# Designing a minibinder for FAS-associated factor 2-like

The target is FAS-associated factor 2-like from Cypriniformes, or a domain of it: MEDTADSTVVLQQWRSLRQEQDKEFEQSLMADREKEMRHQYLEAQEKSRLQVIEDRRKRIANHEEPIDGVPIKFKFPNGMEKIRKFILSETIQILFDFVGQDDLSSEVFYVQDATSSTPLENNLSGTLNDYNIQGHSTLYVVWVSPMDENEASIQVNSGEFNFTSFLFQPVACIITT

The starting minibinder: NSLKKMVLSMYNIIKKQYKQNLKAAGGSPAIVKLTEKVFIMQVKKLAKFAKKKLKKLKKKKHQ

Predicted structure:
């Protein structure tokens, strides 16, 4: 009777230890997968950004700077300044392609005159005239970090492991720390 | 744990860009306002991403 009870406790202790060892092994495998998925995600975002920049460069290469254009100055976030002449009846895409050929550019960005209340996103259509862009003006460039997750080629896959217990308040917690 | 680390990595990228844009604004009120709007927009997108992934994890438990 007492030996049977002791044998039962020992068996339960062995089962508990084996379950813990299996859990630790699975956690180690998941940690390796997590590191690789983060790396692939970051690489995919960088590849997408570089492709967008190359496309902008190809488009702007077909549009020589007009001799009769009006000069517009751009102030970039890294402190660099660039000036290019534009014909104000030309498509505003030319302006966005000129700005967005920069190696540090993002897929989405804004330009804004410091005296204007209206930022211009790089997906606008129309002409420079349509947005009251004037010669000899200065436009500030604002980059937007890459956050378009719907286009990412790599997705996080959870498998059998339970992630729910560690994902409470992910953004609020991150902001406060 | 993987999702939390990914979200933190993405937040750090957003924060770094925010600081750079803010420094370049040079105190211009309009450009500071735009810079803050961009930061808030990106943090909201990150929150939506994290929430979407959390929902998927809840639906797939015990598969």
């Amino acid at each position: 009777m007492e030996d049977t009870a002791d044998s039962t406790v020992v068996l339960q202790q062995w089962r508990s230890l084996r379950q813990e060892q299996d859990k630790e092994f699975e956690q180690s495998l998941m940690a390796d997968r997590e590191k690789e998925m983060r790396h692939q995600y970051l690489e995919a975002q960088e590849k997408s950004r570089l492709q967008v920049i190359e496309d902008r460069r190809k488009r702007i290469a077909n549009h020589e700077e007009p001799i009769d254009g009006v000069p517009i100055k751009f102030k970039f976030p890294n402190g660099m300044e660039k000036i290019r002449k534009f014909i104000l009846s030309e498509t505003i895409q030319i302006l966005f392609d000129f700005v967005g050929q920069d190696d540090l550019s993002s897929e989405v960005f804004y330009v804004q005159d410091a005296t204007s209340s209206t930022p211009l996103e790089n997906n606008l259509s129309g002409t420079l005239n349509d947005y009251n862009i004037q010669g000899h003006s200065t436009l500030y460039v604002v980059w937007v970090s890459p956050m378009d997750e719907n286009e990412a080629s790599i997705q996080v896959n959870s498998g059998e492991f339970n992630f729910t217990s560690f994902l409470f308040q992910p953004v609020a917690c991150i902001i406060t720390t | 744990n993987s999702l939390k680390k990914m979200v933190l990595s993405m937040y750090n990228i957003i924060k770094k860009q925010y600081k750079q844009n803010l420094k370049a604004a040079g105190g211009s009120p309009a450009i500071v306002k735009l810079t803050e709007k961009v930061f808030i927009m990106q943090v909201k997108k990150l929150a939506k991403f994290a929430k979407k992934k959390l929902k998927k994890l809840k639906k797939k438990k015990h598969q």

All structures and binding outcomes here are computed predictions, not measurements.

## Along the binder's two helices

True or false: a variant with the binder changes S2→A, I14→V and F49→E would outperform the starting design. False, it is predicted to bind far worse. Alanine loses the serine's backbone hydrogen bond to target E34, the shorter valine no longer reaches target M147, and position 49 parts from target E149, possibly through charge repulsion. The binder also shifts, and no single change can be blamed. The starting design remains the running best.

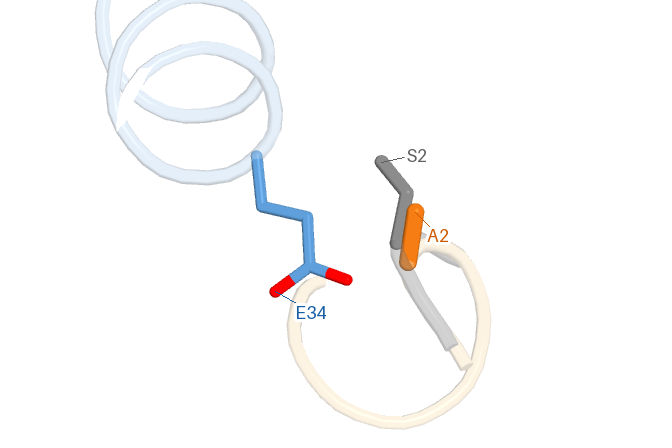
S2→A beside target E34, with the old binder laid onto the new pose; close-ups show the old side chain in gray, the new in orange and target residues in blue. In every panel, a dashed line is a polar contact in that particular model; the text follows the consensus of the predictions, so the two can differ.

How would you describe the impact of K4→G, V7→R, K52→R and K53→I on binding? Negligible, the prediction suggests, so none is kept. Glycine gives up the lysine's contact with target F166, and position 7 has no steady partner before or after. In a shifted pose, binder R52 meets target I154 and V156 while binder I53 meets target M37, so gains may offset losses.

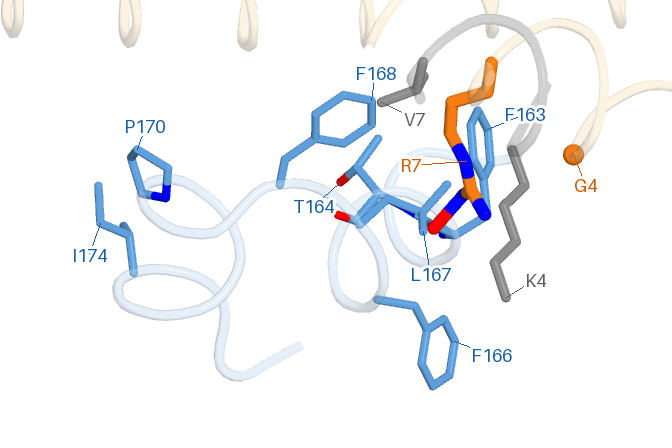
V7→R and K4→G near target F163, F166 and L167.

Do M6→L, S9→L and L57→I make this a better binder? Yes, they are predicted to, and the variant becomes the running best. Binder M6 lay against target R38, whereas L6 also reaches target M37 and Y41. Position 9, previously unengaged, now rests on target R38 and L42, while position 57 loses a faint touch of target L167. The pose shifts, and the first helix's new leucines plausibly help by covering nonpolar parts of the target helix.

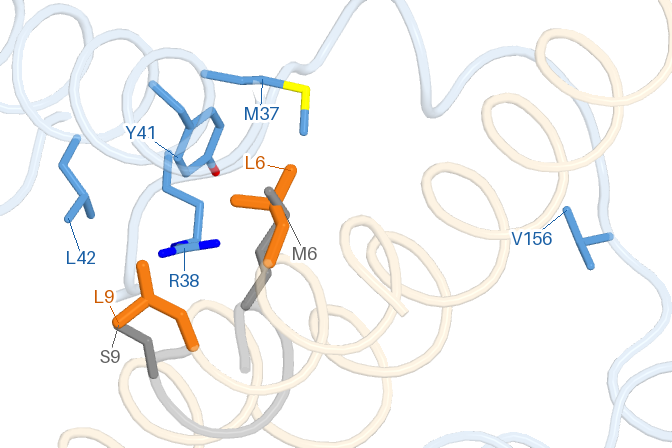
M6→L and S9→L with target M37, R38, Y41 and L42.

True or false: K4→F, L8→R and I31→F would beat the running best. False, predicted binding is far worse, and the variant cannot be placed reliably on the target. Before the changes, binder K4 and, faintly, L8 touched target L167, while binder I31 sat among target Q112, A114 and Y140. A phenyl ring may be too bulky there, but any of the changes could be responsible.

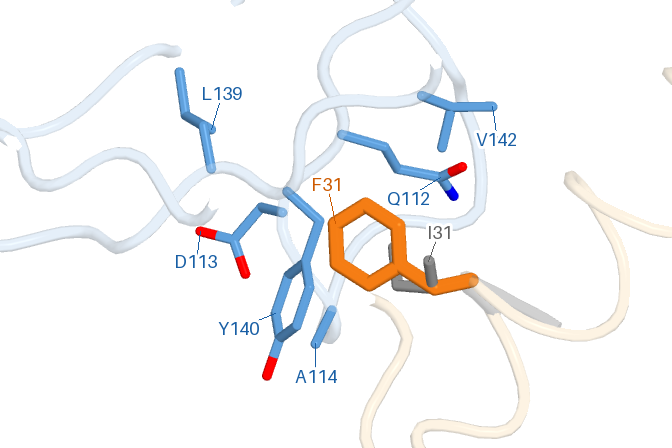
I31→F laid onto the earlier pose, near target Q112, A114 and Y140.

## The target's strands and nearby loops

What impact does L34→F have on binding? A negative one, as modelled. On the binder's second helix, leucine fits against target Y110, Q112, P119 and V142. Phenylalanine loses target Q112, and binder V38 loses target Y110. The rigid ring seems to fit this surface less well than a branched side chain, so leucine stays.

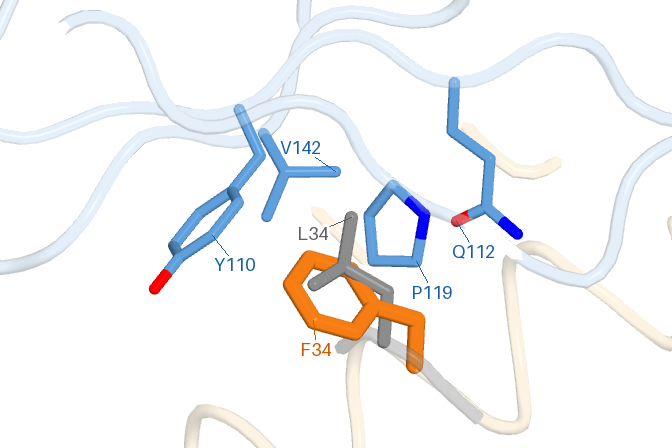
L34→F among target Y110, Q112, P119 and V142.

Does A24→W make a better binder? No, a far worse one is predicted. Alanine, late in the first helix, rests on target P77. Tryptophan adds target K75, F76, Y140 and V141, but the pose shifts and binder I31 loses target A114. The large ring probably gains its contacts by pushing the binder out of a better position.

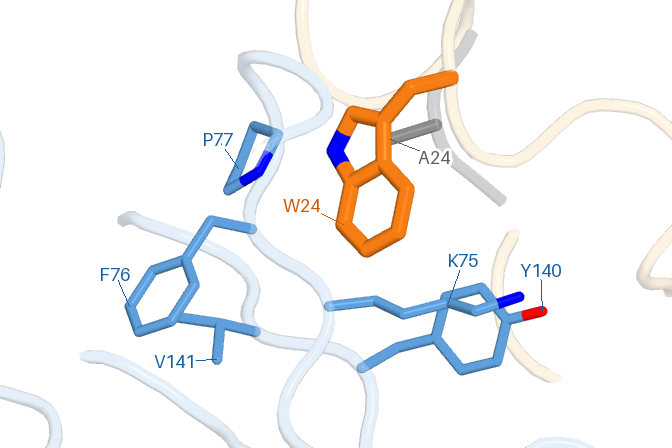
A24→W with target K75, F76, P77, Y140 and V141.

## The binder's N-terminus and the region around its turn

True or false: S2→L would outperform the running best. True, it is predicted to bind better and is carried forward. Serine hydrogen-bonded to target E34. Leucine gives up that bond but lies against target R33, E34, M37 and V156. Elsewhere, binder I13 gains target Y41 and binder L9 loses target L42. Broader nonpolar packing appears to be worth more here than the polar bond.

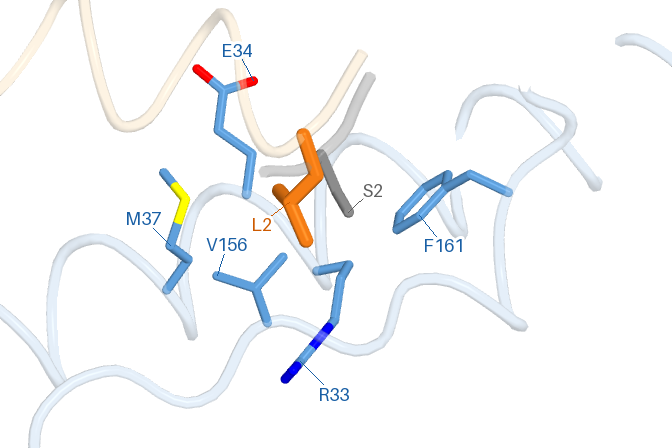
S2→L with target R33, E34, M37 and V156.

How would you describe the effect of A30→K? Most likely negligible for predicted binding, so alanine stays. Early in the second helix, alanine only grazes target Q112, A114 and S116. Lysine runs along target T115, S116 and S117, hydrogen-bonding to S117 and the T115 backbone. These bonds may merely replace ones made with water.

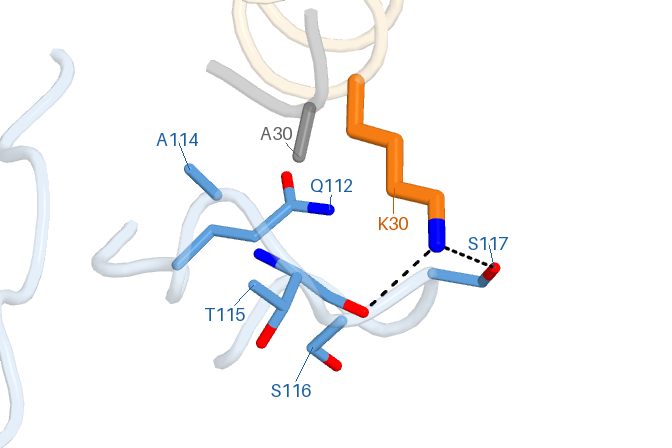
A30→K beside target T115, S116 and S117.

Do A24→V, K53→L and K56→L improve the binder? No, they worsen its predicted binding. Valine adds target K75 and F76 to the P77 contact, but both leucines lose target E151, which binder K53 touched and K56 held in a salt bridge. Binder I13 also leaves target Y41. The cost could come from lost charge pairing, added bulk at position 24, or both.

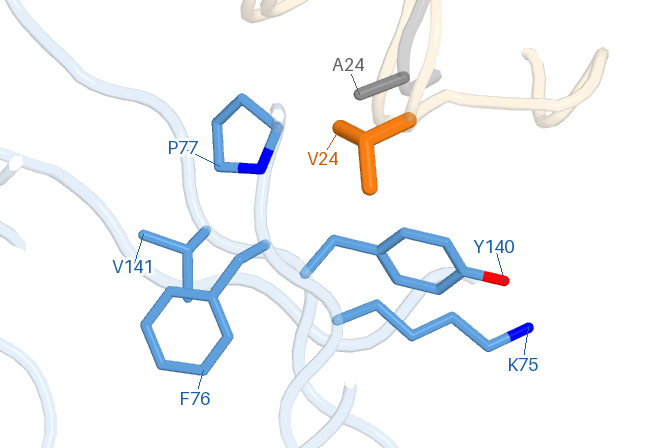
A24→V near target K75, F76 and P77.

## The helix face opposite target Y41

True or false: L6→H, M10→G, Y11→H and K61→R would outdo the running best. False, the variant is expected to fall far short. Histidine at position 6 keeps target Y41 and I154 but loses M37, and glycine removes the methionine that spanned target Y41 and M147. Binder positions 11 and 61 have no steady partners either way. Lost hydrophobic packing is a likely cause, and glycine may also loosen the helix.

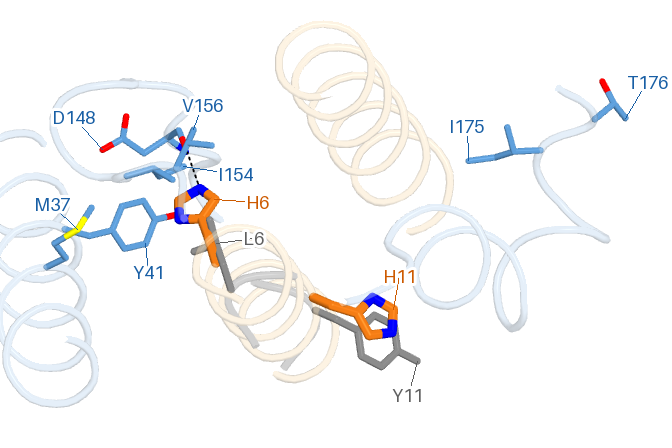
L6→H and Y11→H with target M37, Y41 and I154.

What is the impact of K4→Y, L6→F, K52→E and K58→E? Strongly negative, by prediction, and the binder adopts a different pose. Binder Y4 finds target F161 and F163, where lysine had no lasting contact, and binder F6 trades target I154 for R38. Neither glutamate engages the target. Binder K52 had been close to target E149 and E151, so reversing its charge may cause repulsion, though the rings could also drive the rearrangement.

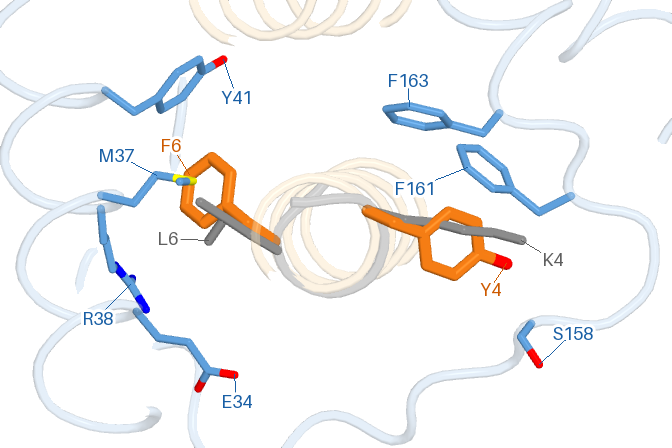
L6→F and K4→Y with target M37, R38, Y41, F161 and F163, the old binder laid onto the new pose.

## The connecting loop and its flanking helices

Do S28→D, A30→Y and V38→P make a better binder? No, a far worse one in the prediction, with no dependable bound arrangement. Binder S28 and A30 only skimmed the region around target A114, but binder V38 sat against target Y110 and V144. Proline lacks the backbone hydrogen that a helix needs, so distortion of the second helix is a reasonable suspect.

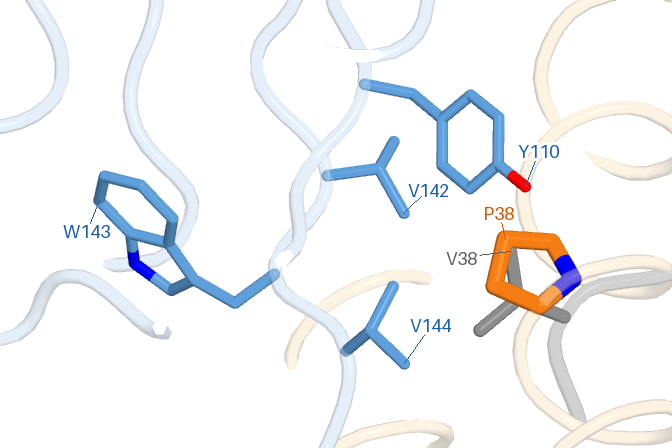
V38→P laid onto the earlier pose, near target Y110 and V144.

True or false: A24→G, S28→T, K37→R and K48→R would outperform the running best. True, predicted binding improves, and all four are carried forward. In the loop, serine only brushed target A114, whereas threonine settles against target A114 and Y140 and hydrogen-bonds to the latter. Binder I31 meanwhile loses target A114. Glycine eases away from target P77, binder R37 grazes target P119, and position 48 stays unengaged. Threonine offers the most visible explanation, but its effect is not isolated.

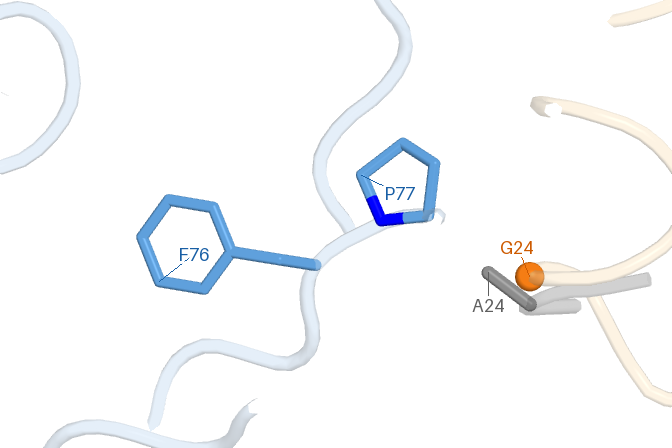
A24→G beside target F76 and P77.

How would you describe the impact of N1→S, Q20→A, Q42→E and K45→R? Negligible, as computed, and none is kept. Binder positions 1 and 20 remain marginal, near target G159 and P77 respectively. Glutamate preserves the glutamine's contact with target V144 and its hydrogen bond to the target S145 backbone, while arginine takes the lysine's place against target M147. The main interactions survive, which fits the tie.

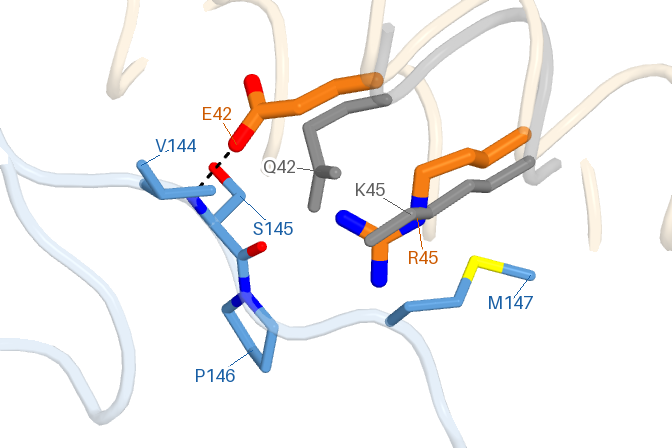
Q42→E and K45→R with target V144, S145, P146 and M147.

Does N21→H make this a better binder? No, it is predicted to be far worse, and no trustworthy pose emerges. In the first helix, asparagine nestles against target V142 and W143 and hydrogen-bonds to the W143 backbone. The larger histidine ring probably cannot reproduce that geometry at the target strand.

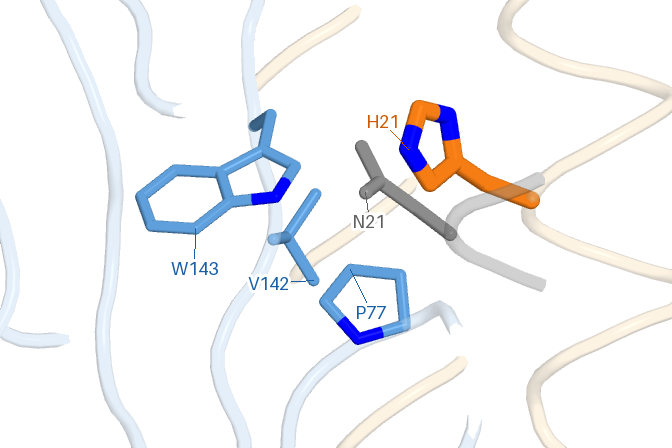
N21→H near target P77, V142 and W143.

True or false: V7→W, A30→L and I31→V would beat the running best. False, the variant is expected to underperform. Binder position 7 exchanges target F166 for L167, and leucine reaches target T115, S116 and S117, where alanine made little contact. Valine keeps target Y140 but loses Q112. The new contacts apparently do not repay the lost ones, though the changes cannot be separated.

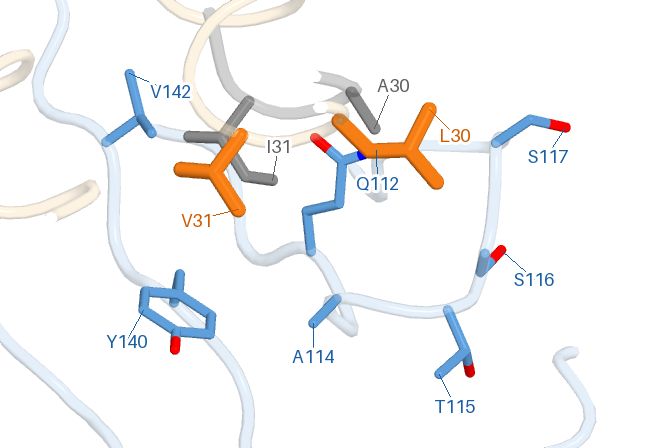
A30→L and I31→V with target Q112, T115, S116, S117 and Y140.

What effect do L8→K, N21→E and Q42→V have? A strongly negative one on predicted binding, leaving the binder's placement uncertain. Binder L8 lay against target F166, while binder N21 and Q42 hydrogen-bonded to the backbones of target W143 and S145. Valine's side chain cannot form such a bond, and the other changes bring charge into packed sites. The result is consistent with position 21 being sensitive, without proving it the cause.

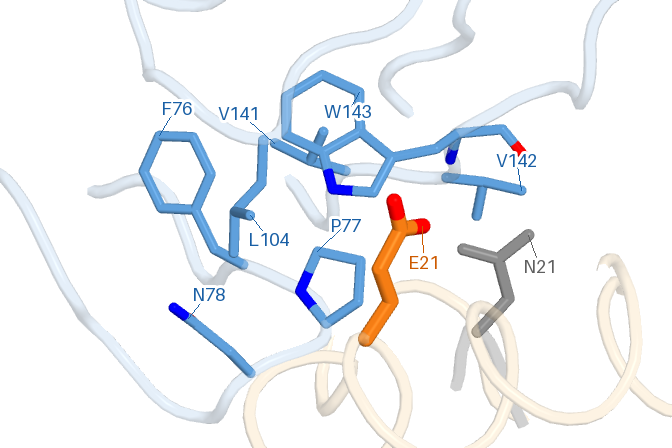
N21→E laid onto the earlier pose, near target P77, V142 and W143.

## Along the target's helices

Do Y11→D, I13→P and K51→I improve the binder? No, modelled binding is worse. Proline loses the isoleucine's contact with target Y41, position 11 remains unengaged, and binder I51 firms up a faint contact with target F163. As the pose shifts, binder L46 gains target I154, but binder L2 loses target R33 and E34, and binder K5 also loses E34. Proline may bend the first helix and displace its N-terminal end.

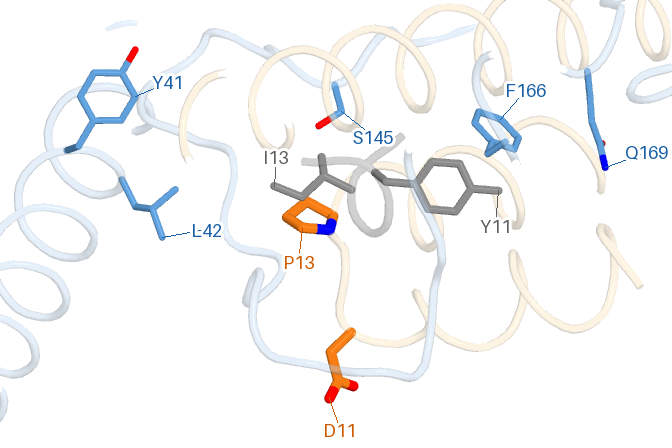
I13→P and Y11→D with target Y41, L42, S145 and F166.

True or false: K5→R would outperform the running best. False, the two are predicted to tie, and lysine stays. Both side chains lie against target E34 and form a salt bridge with it, suggesting that either positive residue serves.

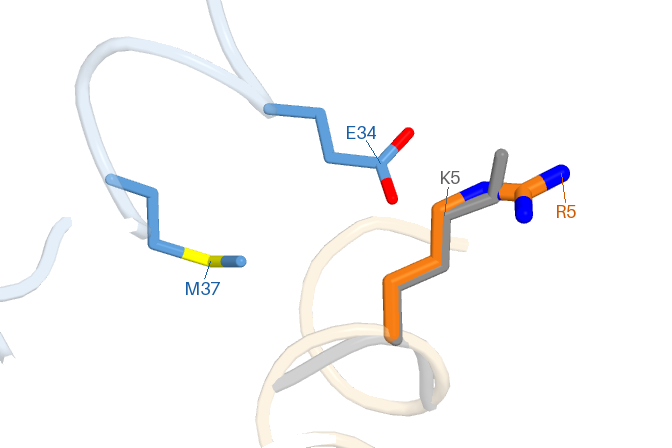
K5→R beside target E34 and M37.

## The whole interface

The best design overall carries S2→L, M6→L, S9→L, A24→G, S28→T, K37→R, K48→R and L57→I. It has a confidently modelled interface and is predicted to bind far better than the starting design.

Its sequence: NLLKKLVLLMYNIIKKQYKQNLKGAGGTPAIVKLTERVFIMQVKKLARFAKKKLKKIKKKKHQ

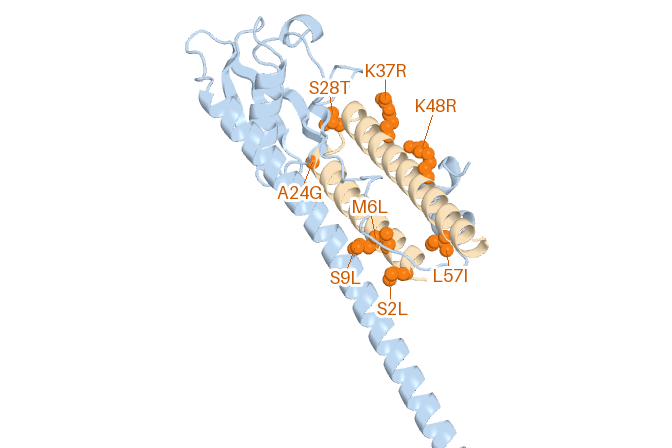
The final complex, with the target in pale blue, the binder in pale orange and side chains that differ from the start as orange spheres.

Against the target helix from R33 to Y41, the predictions favor an aliphatic binder face: leucines at 2, 6 and 9, supported by M10 and I13, with a positive side chain at 5 for target E34. Of the gains, only that from L2 is shown on its own. Binder V7 and L8 cover target F166, while binder M10, I14 and L46 gather around target M147.

At the target's strands and adjoining loops, the predictions favor close fit over bulk. That means asparagine at binder position 21 and glutamine or glutamate at 42 to bond with the target backbone, a small residue at 24, and probably threonine at 28 for target Y140. Branched side chains suit binder positions 31, 34 and 38.

The predictions argue against tryptophan at binder position 24, phenylalanine at 34 and replacing N21. Less directly, variants with several changes warn against helix prolines, glycine at 10, rings at 6 and removing positive charge near target E151. Extra contacts at binder position 30 bring no predicted benefit.